# Variants of a nanobody against a mycobacterial ABM domain protein

The starting design is a nanobody of 122 residues that has no reliably predicted position on its target, an ABM domain-containing protein from Mycobacteriaceae. All structures and binding outcomes here are computed, and none has been measured.

Target sequence: MPVVVVATFAVKPESVEAVRDICAKSAAQVHQEPGCQLYAVHETDGAFVFIEQWADADALRAHSTAPAVAELFGNLTEHLDGAPDIKMLQPLPAGDPAKGQLRAQ

Starting design: EVQLVESGGGLVQPGGSLRLSCAASGFTSILYDMGWFRQAPGQEREFVALINWLYGPTDYEDSAKGRFTISRDNAKNTVYLQMNSLKPEDTGVYFCAAKVVRKGKTGLDEYWGQGTQVTVSS

Residues are numbered sequentially along each chain, without an antibody numbering scheme. Changes are always in the binder's loops, CDR1, CDR2 and CDR3. Each candidate is made from, and ranked against, the template: the best design so far, initially the starting design.

1. Changing Y to W at position 55, R to K at 102 and K to T at 103 is predicted to be detrimental to binding, relative to the template. These CDR2 and CDR3 changes leave the binder without a dependable pose, so contacts cannot explain the decline.

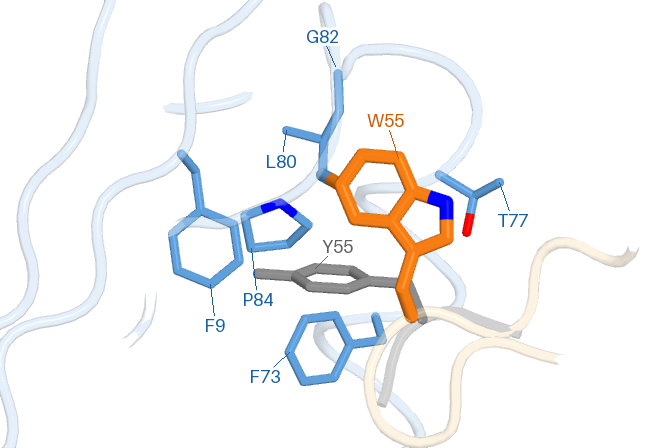
Y to W at position 55, with the old binder laid onto the new pose, the old side chain gray, the new one orange, and target residues including F73, T77 and P84 blue. In every panel, a dashed line is a polar contact in that particular model; the text counts only contacts that most of the models share.

2. Once N to L at position 52, Y to L at 55 and G to M at 56 are made, the binder is expected to grip the target more loosely than the template does. All three put nonpolar side chains into CDR2, but its placement remains uncertain, and so does the cause.

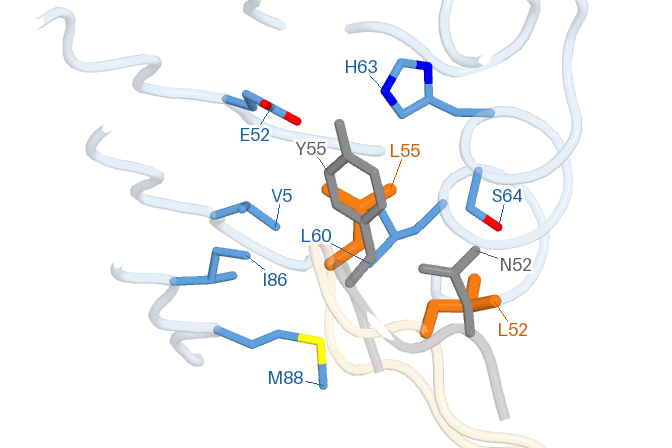
Y to L at position 55 and N to L at 52, with target L60, H63 and S64.

3. With S to H at position 29, L to M at 54 and R to Q at 102, the modelled binder appears to bind less tightly. One residue changes in each loop, and again there are no trustworthy contacts to interpret.

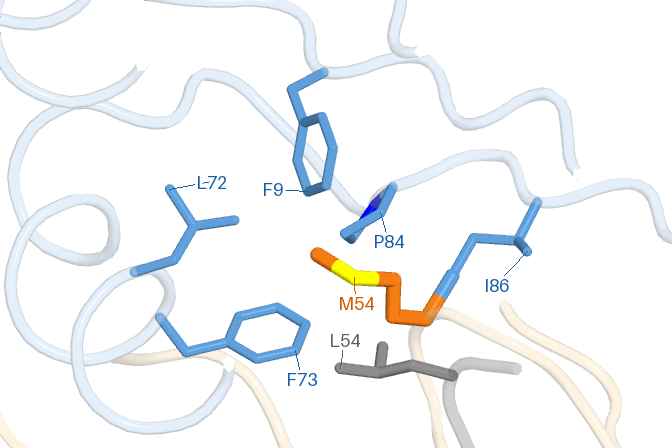
L to M at position 54, with target F73, P84 and I86.

4. The variant with S to R at position 29, L to N at 54 and V to Y at 101 is predicted to bind better. A definite pose emerges. In CDR3, Y101 lies against target A70 and F73, both helical residues. In CDR2, N54 meets target F73 and the strand residue I86, while R29 in CDR1 grazes target T77. Covering this largely nonpolar patch may help, though no single change can take the credit. This candidate becomes the template.

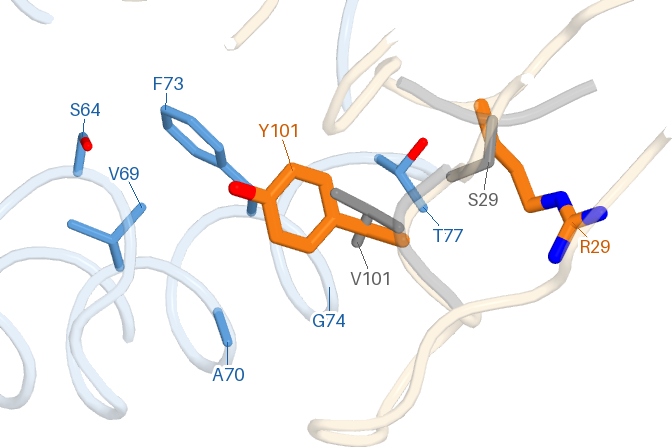
V to Y at position 101 and S to R at 29, with target A70, F73 and T77.

5. According to the structural model, G to R at position 104 leaves binding essentially unaffected. The backbone hydrogen bond to target G74 persists, and the arginine rests against target E78, forming a salt bridge. The charged pair may only repay the cost of displacing its surrounding water. The template keeps glycine.

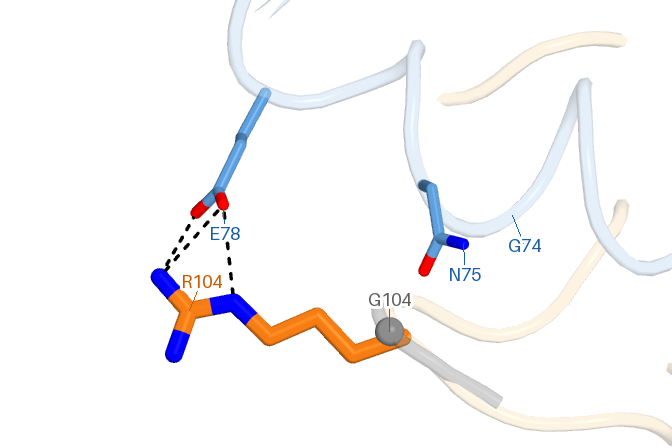
G to R at position 104, with target G74, N75 and E78.

6. What Y to H at position 32, Y to G at 101 and K to R at 103 do is sharply reduce predicted binding. In the template, Y32 brushes target S64 and T65, Y101 covers target A70 and F73, and K103 leans on target T77. The candidate has no settled pose. Removing the whole side chain at 101 is a plausible cause, but it is not tested alone.

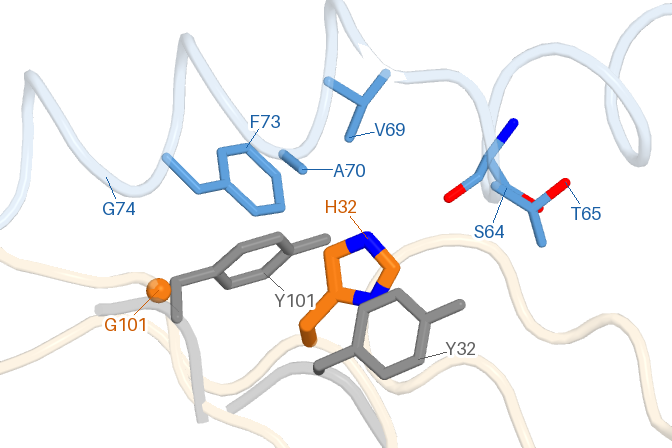
Y to H at position 32 and Y to G at 101, with target S64, A70 and F73.

7. Changing P to I at position 57, Y to F at 101 and K to S at 105 is predicted to be roughly neutral for binding. I57 keeps proline's contact with target R61, and F101 stays against target A70 and F73. Where K105 skims target G74, S105 also skims A70 and N75. Elsewhere, binder Y55 gains target M88 and binder T106 gains target A70. The added contacts bring no net benefit, and the template stands.

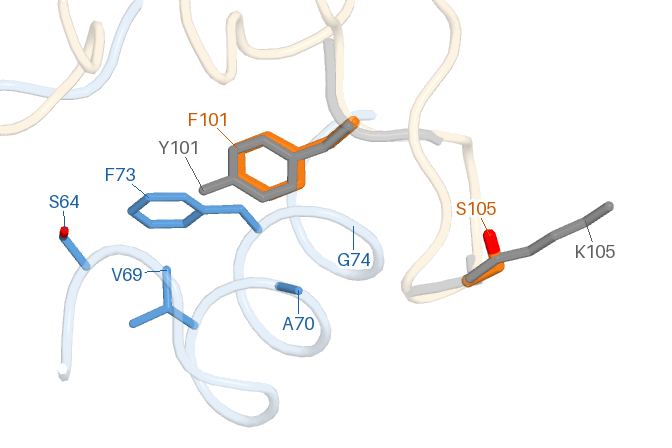
Y to F at position 101 and K to S at 105, with target A70, F73 and G74.

8. Once Y to F at position 101 is made alone, the binder is expected to grip about as tightly as the template does. Either ring sits against target A70 and F73, which suggests that tyrosine's hydroxyl contributes little. The template retains Y101.

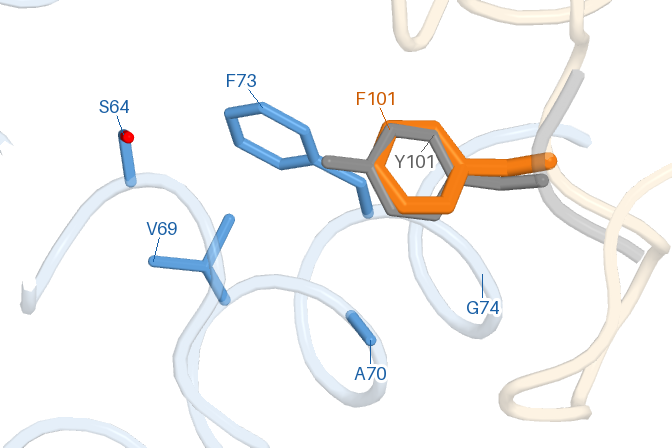
Y to F at position 101, with target V69, A70 and F73.

9. With T to D at position 28, N to W at 54 and Y to M at 101, the modelled binder appears to bind far less tightly. The template's T28 only grazes target T77, whereas N54 and Y101 both press on target F73. The candidate cannot be placed reliably. Tryptophan may be too bulky at 54, although the new charge or the flexible methionine could also matter.

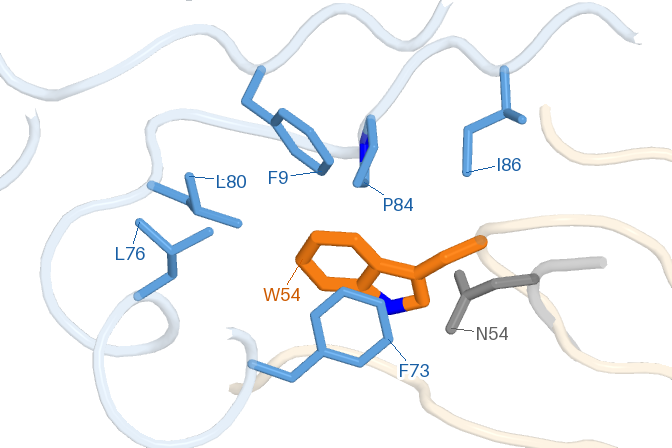
N to W at position 54, with target F73, P84 and I86.

10. The variant with T to P at position 106 is predicted to bind about as well as the template. Threonine rests on target E71, while proline makes no lasting contact, so that interaction seems dispensable here. The change is not carried forward.

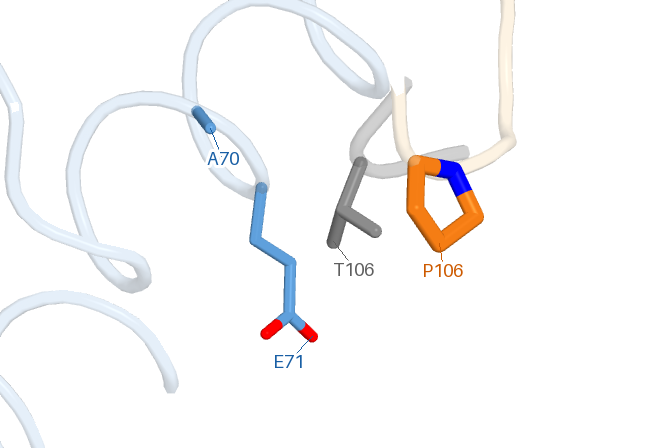
T to P at position 106, with target A70 and E71.

11. According to the structural model, G to N at position 104 leaves binding much the same. The hydrogen bond to target G74 joins two backbones and so needs no particular side chain. Asparagine preserves it and adds no contact, and glycine stays.

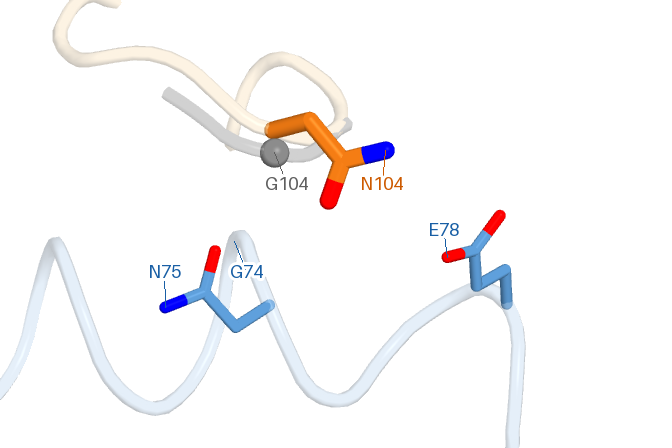
G to N at position 104, with target G74, N75 and E78.

12. What K to S at position 105 does, basically, is boost predicted binding. Lysine lightly touches target G74, and serine lightly touches target A70, G74 and N75. The neighbouring binder residue T106 now also settles against target A70, so a smaller side chain may let CDR3 sit closer. Candidate 7 includes this change without a gain; its other changes may offset it, though the contacts do not show how. S105 enters the template.

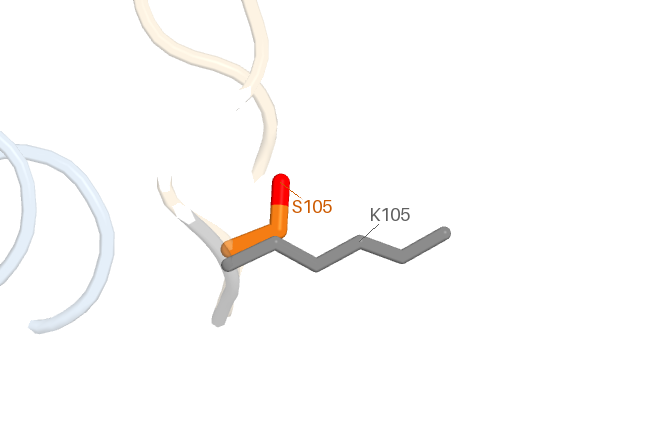
K to S at position 105, with no target residue near enough to be drawn.

13. Changing R to K at position 29, N to V at 52 and Y to S at 55 is predicted to be highly detrimental to binding. In the template, R29 lies against target T77, N52 brushes target S64 and T65, and Y55 nestles among target L60, H63, S64, F73 and I86. The candidate's pose is uncertain. Losing that well-surrounded ring is the leading suspect among the three changes.

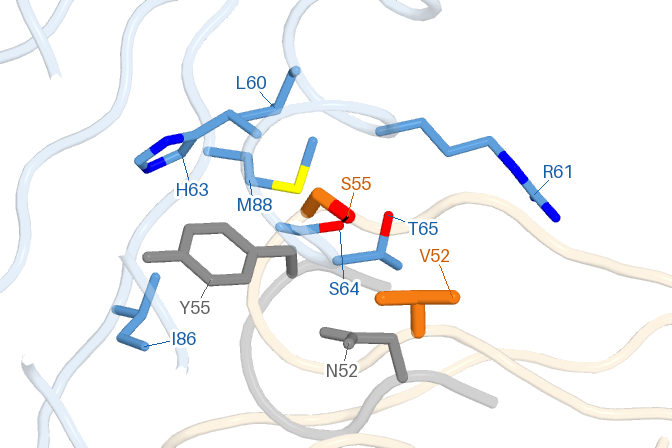
Y to S at position 55 and N to V at 52, with target L60, S64 and I86.

14. Once Y to N at position 55 is made, the binder is expected to grip far more loosely than the template does. This change alone is enough to leave it without a dependable pose. A short, polar amide probably cannot fill the space that tyrosine occupies between the target's helical residues and its strand residue I86.

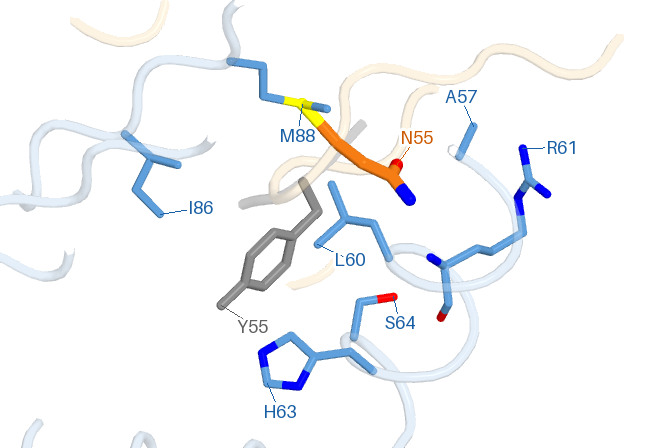
Y to N at position 55, with target L60, H63 and I86.

15. With Y to H at position 55, the modelled binder appears to bind far less tightly. Histidine keeps an aromatic ring, yet the pose again becomes unreliable. Its ring is smaller and more polar, which suggests that the site around target L60, F73 and I86 needs more than aromatic character alone.

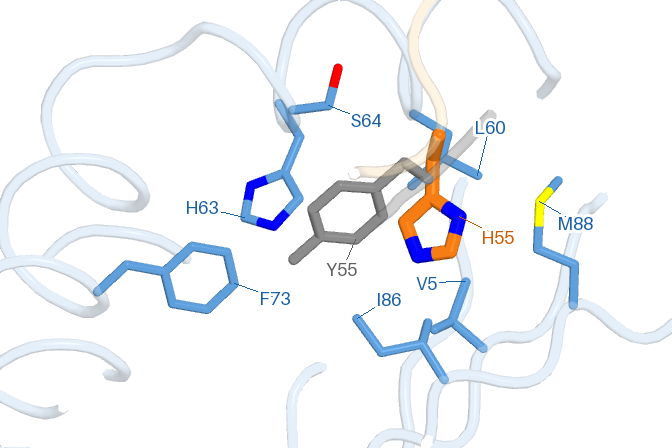
Y to H at position 55, with target L60, H63, F73 and I86.

16. The variant with Y to V at position 101, K to P at 103 and G to R at 104 is predicted to bind far better. Position 101 shifts from target A70 and F73 to F73 and T77. Position 103 moves from target E78 to T77, while R104 forms a salt bridge with target E78 and keeps the backbone bond to G74. Elsewhere, binder Y32 reaches target F73, binder N52 hydrogen-bonds to the backbone of target S64, and binder R29 loses its packing against T77. Valine may make room for Y32, and proline may stiffen CDR3. Since R104 alone is neutral in candidate 5 and the starting design already has V101, the benefit probably depends on the combination. All three changes enter the template.

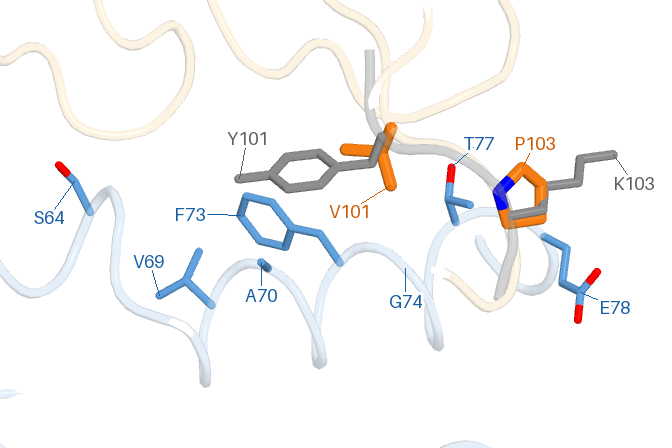
Y to V at position 101 and K to P at 103, with target F73, T77 and E78.

17. According to the structural model, V to F at position 101, R to G at 104 and T to R at 106 greatly decrease binding. F101 contacts target A70 and F73 but gives up T77. G104 keeps the backbone bond but loses target E78, while R106 leaves target A70 and forms a salt bridge with E71. Binder Y32 also loses target F73, and binder Y55 loses target I86. The larger residue at 101 may displace its neighbours, and the new salt bridge apparently cannot offset the combined losses.

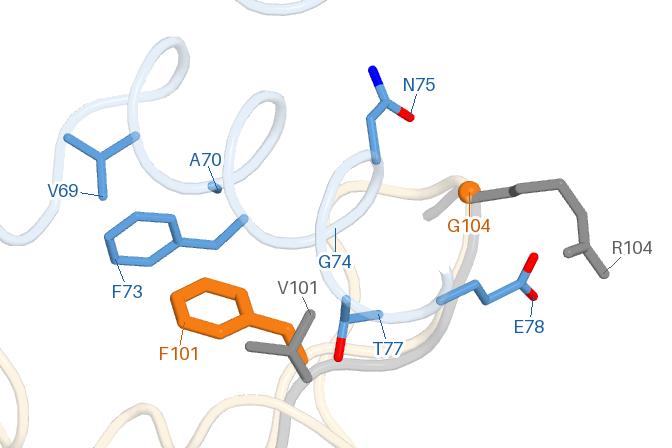
V to F at position 101 and R to G at 104, with target F73, G74 and E78.

18. What Y to M at position 55, P to A at 57 and V to I at 101 do is severely reduce computed binding. They alter the template's contacts with the target site around L60, with target R61, and with target F73 and T77, respectively, and no convincing pose remains. Candidates 14 and 15 point to the lost tyrosine, although the other changes may contribute.

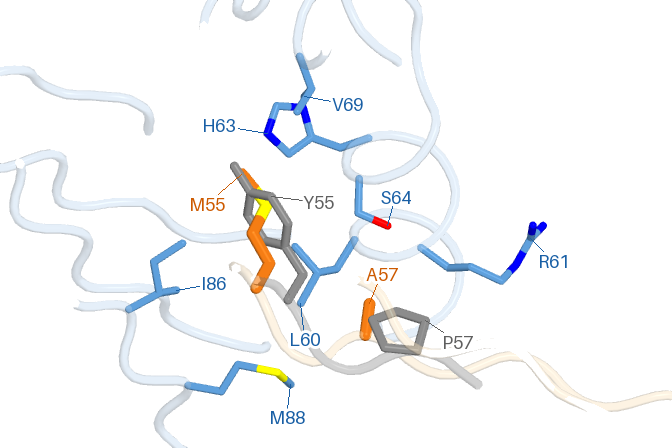
Y to M at position 55 and P to A at 57, with target L60, R61 and I86.

19. Changing R to K at position 102 is predicted to be about neutral for binding, relative to the template. Both side chains are positive, and either residue only skims target G74 and T77, consistent with a peripheral role. The template keeps arginine.

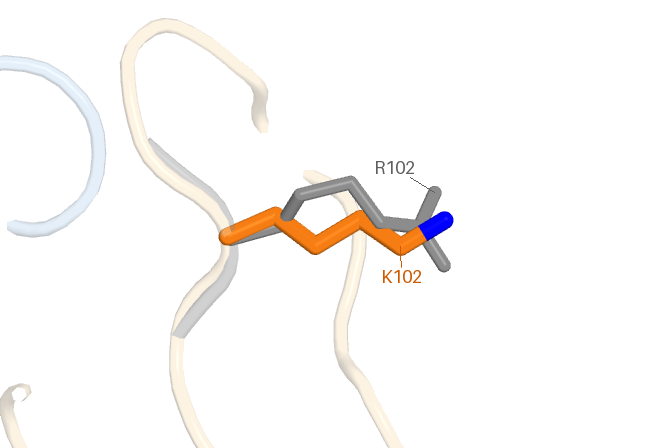
R to K at position 102, with no target residue near enough to be drawn.

Candidate 16 is the best design overall, with a confidently modelled interface and far better predicted binding than the start. It carries S to R at position 29, L to N at 54, K to P at 103, G to R at 104 and K to S at 105, with the original valine at 101.

Final design: EVQLVESGGGLVQPGGSLRLSCAASGFTRILYDMGWFRQAPGQEREFVALINWNYGPTDYEDSAKGRFTISRDNAKNTVYLQMNSLKPEDTGVYFCAAKVVRPRSTGLDEYWGQGTQVTVSS

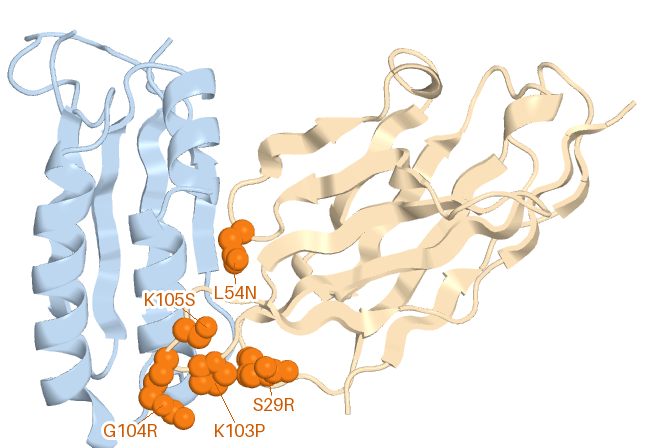
The whole final complex, with the target pale blue, the binder pale orange and side chains that differ from the start as orange spheres.

The predictions favor a binder that surrounds target F73, using I30 and Y32 from CDR1, N54 and Y55 from CDR2, and V101 from CDR3. The clearest preference is for tyrosine at 55, which also spans target L60, H63, S64 and I86. Nonpolar I30, never varied, additionally reaches target T77, L80 and P84. Binder N52 supplies a hydrogen bond to target S64, and binder P57 and T58 hold target R61.

Along the target's helical surface from A70 to E78, the predictions favor compact valine at 101, proline at 103 and positively charged arginine at 104 as a set, with a small serine at 105 and a backbone bond from 104 to target G74. Lysine at 102 and proline at 106 are tolerated where tested. The predictions argue against smaller polar residues at 55 and, less certainly because other changes accompany them, against tryptophan at 54 or glycine at 101. They also give no reason to expect an added salt bridge to strengthen binding by itself.